Tuning an antibody against a DUF3253 protein

The target is a DUF3253 domain-containing protein from Lecanorineae: MAEAEFHHRDVLRPHLDRLLSSRDYPKTICPSEVPRALTAAELRACGASDWRSLMPAVRDILWNMREKGEVEILQKGSLVPQGIDLGDVKGPIRARKVSSARS

The starting binder is an antibody Fv: VH: EVQLVESGAEVKKPGASVKVSCKASGYTFIYYGIHWVRQAPGQRLEWMGWIARFTGDTKYSQKFQDRVTITRDTSASTAYMELSSLRSEDTAIYYCAREKPIKLYLGRLISGEYLDYWGQGTLVTVSS VL: QSALTQPASVSGSPGQSITISCTGTSSDVRSLDYVSWFQQHPGKAPKLMLYDVTKRPSGVSSRFSGSKSGNTASLTISGLQAEDEADYYCSSDAEPFVWVFGGGTKLTVL

A model of the two together, with the target as the first chain:
């Protein structure tokens, strides 16, 4: 078995995918549900002393997924406008899979 | 090759602060944590604190938590340890050490953390 | 009060085997499943000799071995050589991401 350097995204992504898939459109998840779903071993593997420390990583993953057209990100019930950088979004967000559409 | 190169020796007066740097090379910096460990002359190794891979979370020894701050600059692959309110008993060699993270295989823990590479040490002398 | 207790000193003759113990207190130290051992020669940084109780990093002689029983981890050096004369420290987690070192053991090779 080759020595592997874990990236915390590799631990977080399966939980995120499962949670997003568990909600029928237009229902959303709170991004905090993702790191809260980690086991103690998974949290330790991410180098996090507290699930809150992984919130920036979860937000980054969601933003990348949004850029690929895979999720929608909302604030106060409205889609976050295109062209706004992650660093400029303040306050709580919600996420959901894009409607299972035709493509 | 992995290297941790620390900043040069320092002489400080009581009450001052010192900031020691630890520049990493030969690996992807944010994939590994950094620990700070000191050793007073003729004394044991004493753990001071740690900064986590990826998150940058910190944990400090209870003894030092009021005076130590550990930071990093990921763009410079450098960790820092700052100790404030220096006293003569803070005279010591200060080491940084790289933490290899735990390994999981199929969700099962197969290796714990360990400190595989160490800096050369920085002597900090506190004298009036 | 996180403590790992080591004997202050141990001695042996060239060619012999010696063992250095590292005993945790049950109240302040998590499991000894992930004990590391470090060798330190005078004026040098510590060097990792063992991790995860028994595992050797690449380049560490098979003369160095580790074990644990109950709340005590042990470092054994077989075929003792003059270059093995050094200080030896064990370490473990006191809680996640909080570390503790033993007090160190001075090994003298007579």
């Amino acid at each position: 078995m080759a020595e592997a350097e874990f990236h915390h995204r590799d631990v977080l992504r399966p939980h995120l995918d499962r949670l997003l898939s568990s909600r029928d459109y237009p229902k959303t998840i709170c991004p905090s549900e993702v790191p809260r779903a980690l086991t103690a071993a998974e949290l330790r593997a991410c180098g996090a002393s507290d699930w809150r420390s992984l919130m920036p990583a979860v937000r980054d993953i969601l933003w990348n997924m949004r850029e690929k057209g895979e999720v929608e990100i909302l604030q106060k019930g409205s889609l976050v406008p295109q062209g706004i950088d992650l660093g400029d979004v303040k306050g709580p967000i919600r996420a959901r899979k894009v409607s299972s559409a035709r493509s | 090759e992995v290297q941790l190169v620390e900043s040069g020796a320092e002489v400080k007066k009581p009450g001052a602060s010192v900031k020691v740097s630890c520049k990493a090379s030969g690996y992807t910096f944010i994939y590994y944590g950094i620990h700070w460990v000191r050793q007073a002359p003729g004394q044991r190794l004493e753990w001071m604190g740690w900064i986590a891979r990826f998150t940058g979370d910190t944990k400090y020894s209870q003894k030092f938590q009021d005076r130590v701050t550990i930071t990093r600059d990921t763009s410079a692959s450098t960790a820092y340890m700052e100790l404030s309110s220096l006293r003569s008993e803070d005279t010591a060699i200060y080491y940084c050490a790289r933490e290899k993270p735990i390994k999981l295989y199929l969700g099962r823990l197969i290796s714990g953390e360990y400190l595989d590479y160490w800096g050369q040490g920085t002597l900090v002398t506190v004298s009036s | 009060q996180s403590a790992l207790t080591q004997p202050a000193s141990v001695s042996g003759s060239p060619g012999q085997s010696i063992t250095i113990s590292c005993t945790g207190t049950s109240s302040d130290v998590r499991s000894l499943d992930y004990v590391s051992w470090f060798q330190q020669h005078p004026g040098k940084a510590p060097k990792l000799m063992l991790y995860d109780v028994t595992k050797r990093p690449s380049g560490v002689s098979s003369r160095f071995s580790g074990s644990k029983s109950g709340n005590t981890a042990s470092l054994t050096i077989s075929g003792l050589q003059a270059e093995d004369e050094a200080d030896y420290y064990c370490s473990s987690d006191a809680e996640p991401f909080v570390w503790v070192f033993g007090g160190g053991t001075k090994l003298t090779v007579l």

Binder residues carry the label HC or LC, for heavy or light chain, and unlabelled residues belong to the target. Numbering runs sequentially along each chain and follows no antibody scheme. The structures and binding effects described here may be plausible, but all are computed and none is measured.

The site has two main parts. Near the target's N-terminus, Glu5, Phe6, His7 and His8 meet aromatic residues of the heavy chain. Further along, a helix bearing Arg44 and Ala45 leads into a loop from Gly47 to Asp50, followed by Ser53 in another helix. CDR-H2 lies along that loop, CDR-H3 covers Arg44 and Ala45, and HC Glu113 and LC Asp93 form salt bridges with Arg44. Each design is compared with the best so far, called the baseline.

The first design makes HC p.Leu104Phe in CDR-H3, where the leucine rests against Phe6 and Ala45. Binding to the target drops, according to the model. No reliable bound arrangement emerges, so we can only infer that a rigid ring fits this spot less well than leucine does.

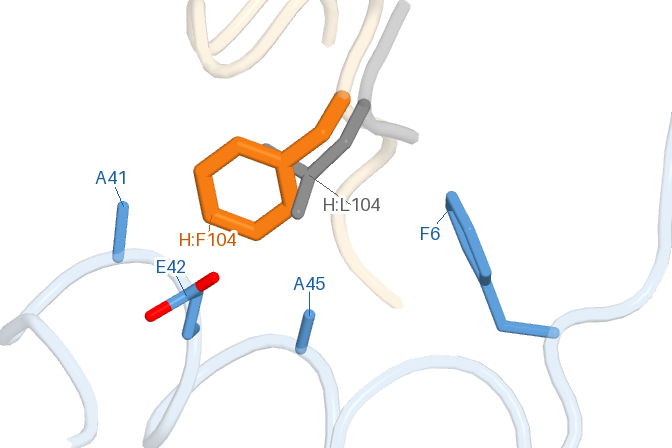
HC p.Leu104Phe laid onto the baseline pose, with the old side chain gray, the new one orange, and target residues Phe6, Ala41, Glu42 and Ala45 blue. Dashes in these pictures mark polar contacts in a single prediction; some don't hold up in repeat predictions, and the text doesn't count them.

In CDR-H2, HC p.Phe54Trp enlarges a ring that lies against Phe6, His7 and His8. After this mutation, the binder shows a predicted loss in affinity relative to the baseline. Its placement on the target becomes uncertain, perhaps because the larger indole cannot settle against the histidines.

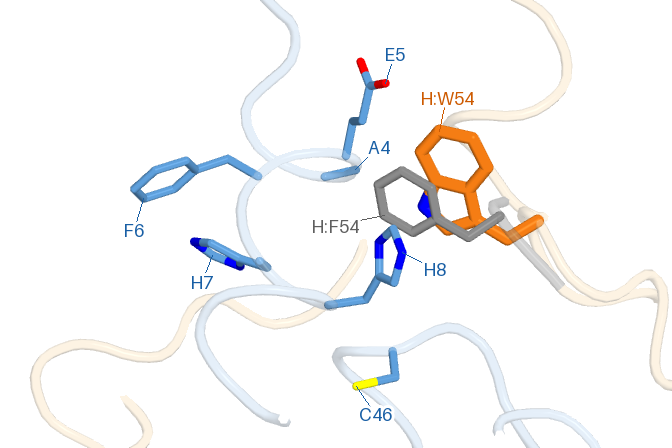
HC p.Phe54Trp beside target residues Ala4 to His8 and Cys46.

LC p.Tyr34Ser removes a CDR-L1 ring that has no lasting contact with the target. Introducing it is expected to leave binding intact. The serine makes no lasting contact either, although HC Lys59 now touches Ser49 elsewhere. The ring appears dispensable, but the mutation is not kept.

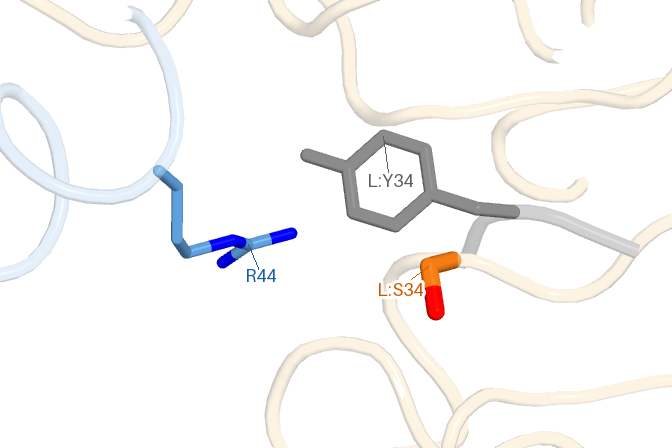
LC p.Tyr34Ser with target residue Arg44.

HC p.Lys100Ser replaces a CDR-H3 lysine that does not consistently reach the target in this baseline. For this design, predicted binding is steady. The serine also stays out of contact, which probably explains why losing the charge matters little. The lysine remains.

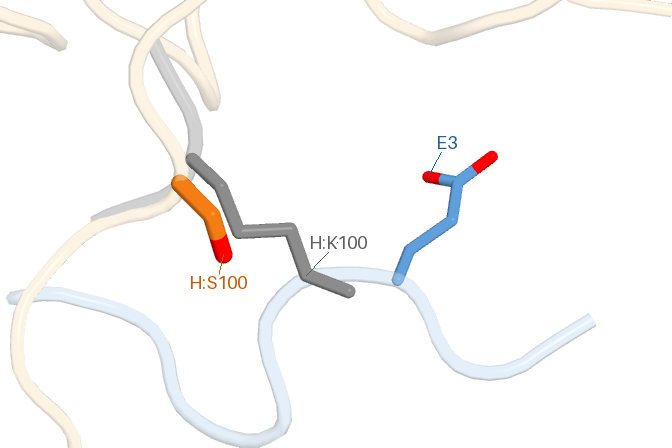
HC p.Lys100Ser with target residue Glu3.

HC p.Thr55Asp changes a CDR-H2 threonine that hydrogen bonds to the Gly47 backbone and leans on Ala48 and Ser53. Modelled binding drops sharply, and the complex cannot be placed with confidence. A likely reason is that a carboxylate cannot donate a hydrogen bond as a hydroxyl can, and its charge is costly to bury against the loop.

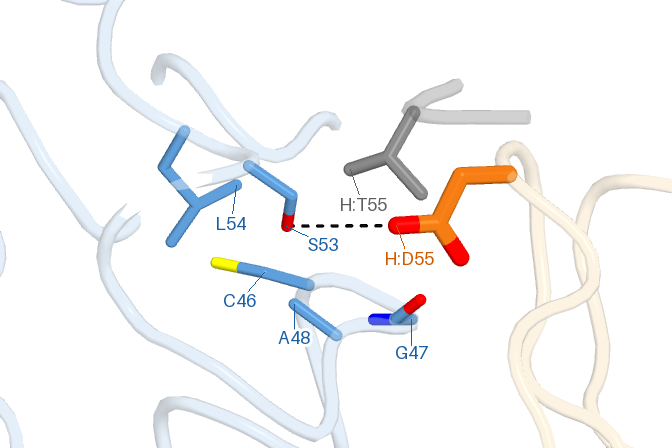
HC p.Thr55Asp among target residues Cys46, Gly47, Ala48, Ser53 and Leu54.

Nearby, HC p.Asp57Thr replaces an aspartate that hydrogen bonds to Ser53 and to both the backbone and side chain of Ser49. The binder shows a large predicted loss in affinity. There is no trustworthy structure to inspect, but threonine's lone hydroxyl probably cannot reproduce the network that a forked carboxylate supports.

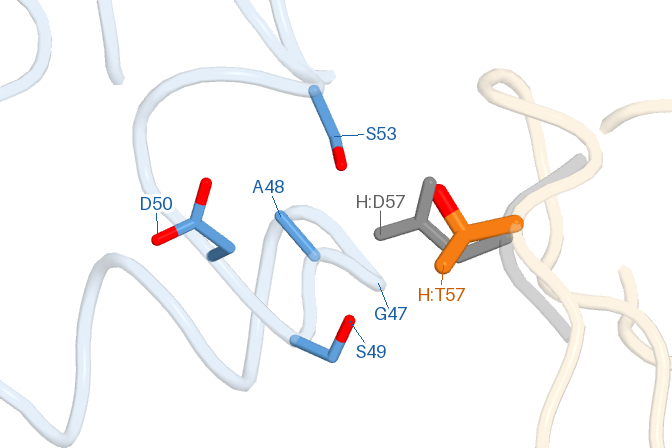
HC p.Asp57Thr laid onto the baseline pose, with target residues Gly47 to Asp50 and Ser53.

Back in CDR-H3, HC p.Ile102Pro swaps out an isoleucine that sits against Arg44 and Ala45. Introducing proline raises predicted binding, and this design becomes the baseline. The proline keeps both partners, and HC Leu109 now meets Ala41 and Arg44, while HC Thr55 loses touch with Ala48. Proline restricts the backbone, so it may hold CDR-H3 in a shape that brings more of it against the helix.

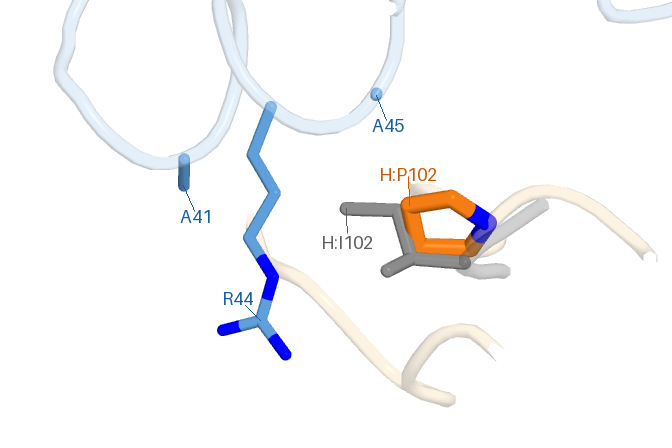
HC p.Ile102Pro beside target residues Ala41, Arg44 and Ala45.

The next design applies HC p.Leu104Phe to the new baseline, where the leucine touches Phe6, Val11, Ala41, Glu42 and Ala45. For this mutation, computed binding is much lower, with no dependable docked structure. The penalty is larger than before, plausibly because a more enclosed leucine leaves even less room for a ring.

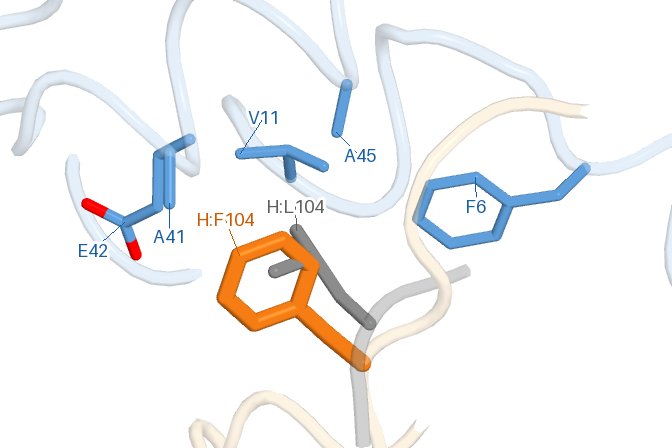
HC p.Leu104Phe among target residues Phe6, Val11, Ala41, Glu42 and Ala45.

HC p.Leu109Val shortens the CDR-H3 side chain that contacts Ala41 and Arg44. Binding drops in the model. Valine reaches Ala41 but not Arg44. HC Pro102 also loses Arg44, and HC Leu104 loses Ala41 and Glu42, though HC Thr55 regains Ala48. The smaller residue seems to loosen the fit of CDR-H3 along the helix.

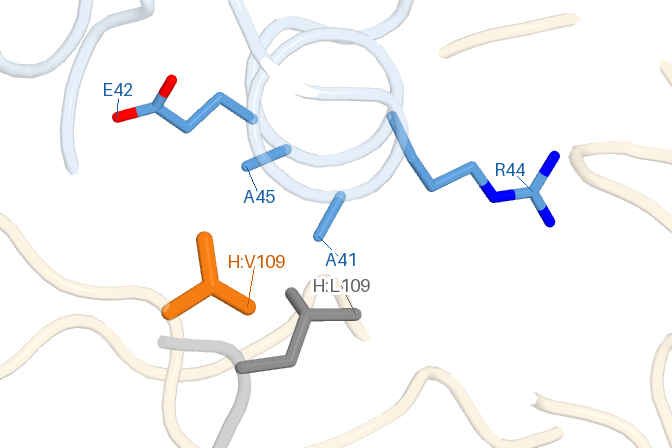
HC p.Leu109Val with target residues Ala41, Glu42, Arg44 and Ala45.

HC p.Pro101Lys puts a long, charged side chain in place of a CDR-H3 proline that has no persistent target contact. Afterwards, predicted affinity is on a par with the baseline. The lysine touches Phe6, HC Phe54 reaches Cys46, and HC Arg53 meets Gly47 while trading its backbone hydrogen bond from Phe6 to Arg44. HC Pro102 slips off Arg44. These shifts may simply cancel, and the mutation is not carried forward.

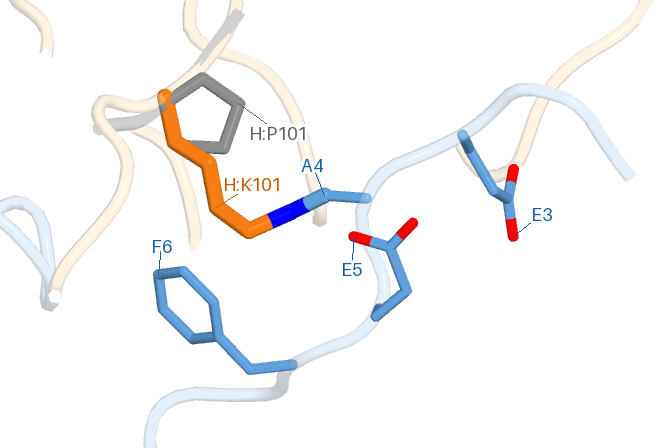
HC p.Pro101Lys beside target residues Glu3, Ala4, Glu5 and Phe6.

HC p.Ser111Gly removes the side chain of a CDR-H3 serine that likewise makes no stable contact. Introducing it greatly raises predicted binding, and it joins HC Pro102 in the baseline. The glycine has no stable contact of its own. Elsewhere, HC Thr55 settles against Gly47 and Ala48 and HC Lys59 reaches Ser49, while HC Pro102 loses Arg44 and HC Leu104 loses Ala41 and Glu42. These exchanges do not explain so large a gain. Glycine may allow a backbone turn that is strained with serine.

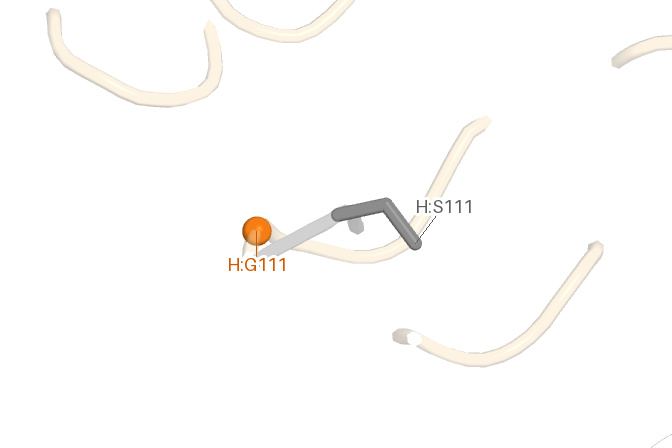
HC p.Ser111Gly, with no target residue near enough to be drawn.

HC p.Ala52Gly takes the methyl group from a CDR-H2 alanine that rests on Gly47. For this design, modelled binding is higher, and it becomes the baseline. The new glycine only grazes Gly47, but HC Trp50 now lies against Gly47 and Ala48, and HC Asp57 also touches Ala48. Removing the methyl probably lets these neighbors close in on the target loop.

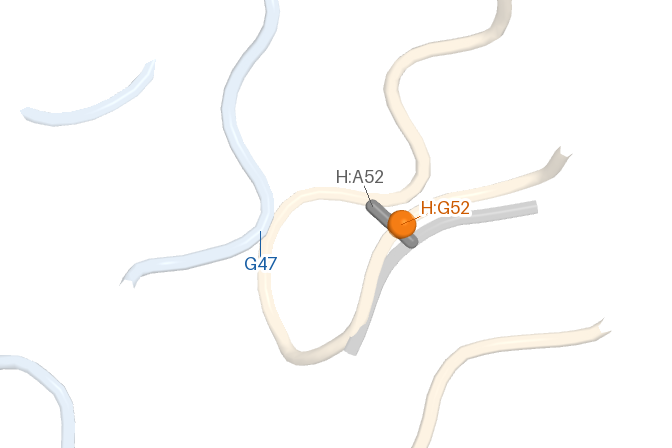
HC p.Ala52Gly opposite target residue Gly47.

HC p.Leu109Ile moves the branch point of a side chain that by now touches Phe6, Ala41, Glu42 and Ala45. Binding holds steady in the model, and the leucine stays. Isoleucine keeps only Glu42 and Ala45, yet that appears sufficient. Valine branches the same way, so its earlier penalty more likely reflects size, although the baselines differ.

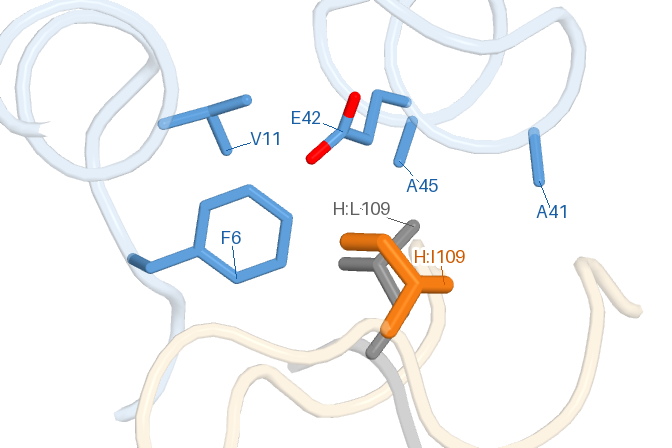
HC p.Leu109Ile among target residues Phe6, Val11, Ala41, Glu42 and Ala45.

HC p.Glu113Tyr replaces a CDR-H3 glutamate that lies against Arg44. After this mutation, the binder shows a predicted loss in affinity. Tyrosine still touches Arg44 and adds a hydrogen bond to the Ala45 backbone, while HC Tyr31 and HC Arg53 gain packing with Phe6. However, HC Trp50 loses Ala48, and HC Lys100 loses the contact and salt bridge it makes with Glu5 in this baseline. Those losses, along with the removal of a negative charge beside Arg44, may outweigh the gains.

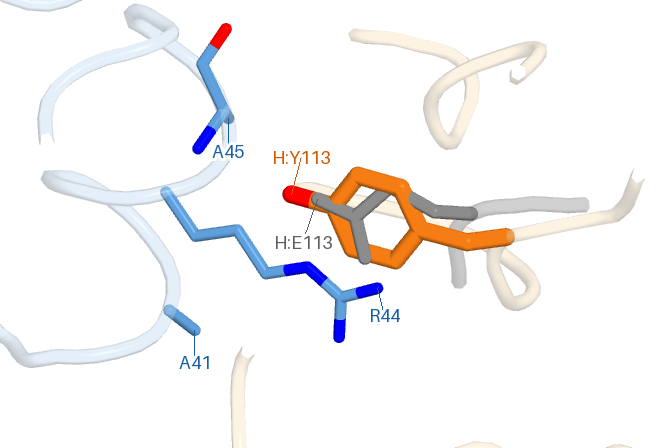
HC p.Glu113Tyr with target residues Ala41, Arg44 and Ala45.

The best design overall combines HC p.Ile102Pro, HC p.Ser111Gly and HC p.Ala52Gly. It is predicted to bind far better than the starting antibody, with a confidently modelled interface.

Its sequence is: VH: EVQLVESGAEVKKPGASVKVSCKASGYTFIYYGIHWVRQAPGQRLEWMGWIGRFTGDTKYSQKFQDRVTITRDTSASTAYMELSSLRSEDTAIYYCAREKPPKLYLGRLIGGEYLDYWGQGTLVTVSS VL: QSALTQPASVSGSPGQSITISCTGTSSDVRSLDYVSWFQQHPGKAPKLMLYDVTKRPSGVSSRFSGSKSGNTASLTISGLQAEDEADYYCSSDAEPFVWVFGGGTKLTVL

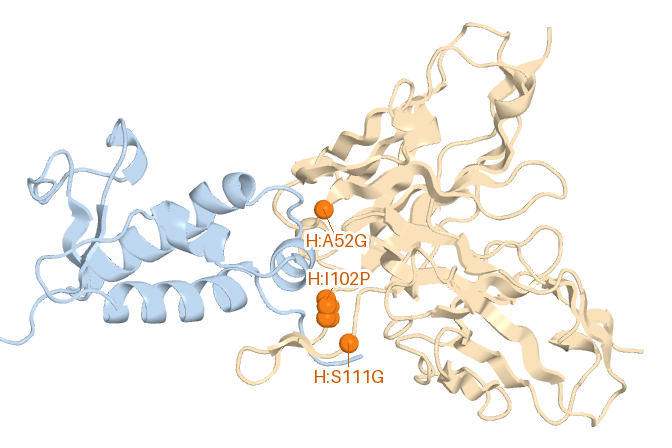
The whole final complex, with the target pale blue, the binder pale orange and the side chains that differ from the start as orange spheres.

Along the target loop from Gly47 to Asp50, the predictions favor a close fit with specific hydrogen bonds. HC Thr55 bonds to the Gly47 backbone, HC Asp57 engages Ser49, Asp50 and Ser53, and HC Gly52 seems to make room for HC Trp50. Around Phe6, Val11 and the helix from Ala41 to Ala45, they favor medium-sized aliphatic side chains: leucine at HC 104, and leucine or isoleucine at HC 109. HC Pro102 and HC Gly111 probably help by shaping the loop that presents them.

Charged and aromatic residues complete the modelled interface. Arg44 forms salt bridges with HC Glu99 and LC Asp93 and is flanked by HC Glu113 and LC Phe97. Glu5 meets HC Tyr31, HC Tyr32 and HC Lys100, while HC Phe54 covers His7 and His8. The predictions argue against bulkier aromatic replacements at HC 54, HC 104 and HC 113, against shrinking HC 109 to valine, and strongly against aspartate at HC 55 or threonine at HC 57. They favor keeping those polar anchors and improving the fit with compact residues around them.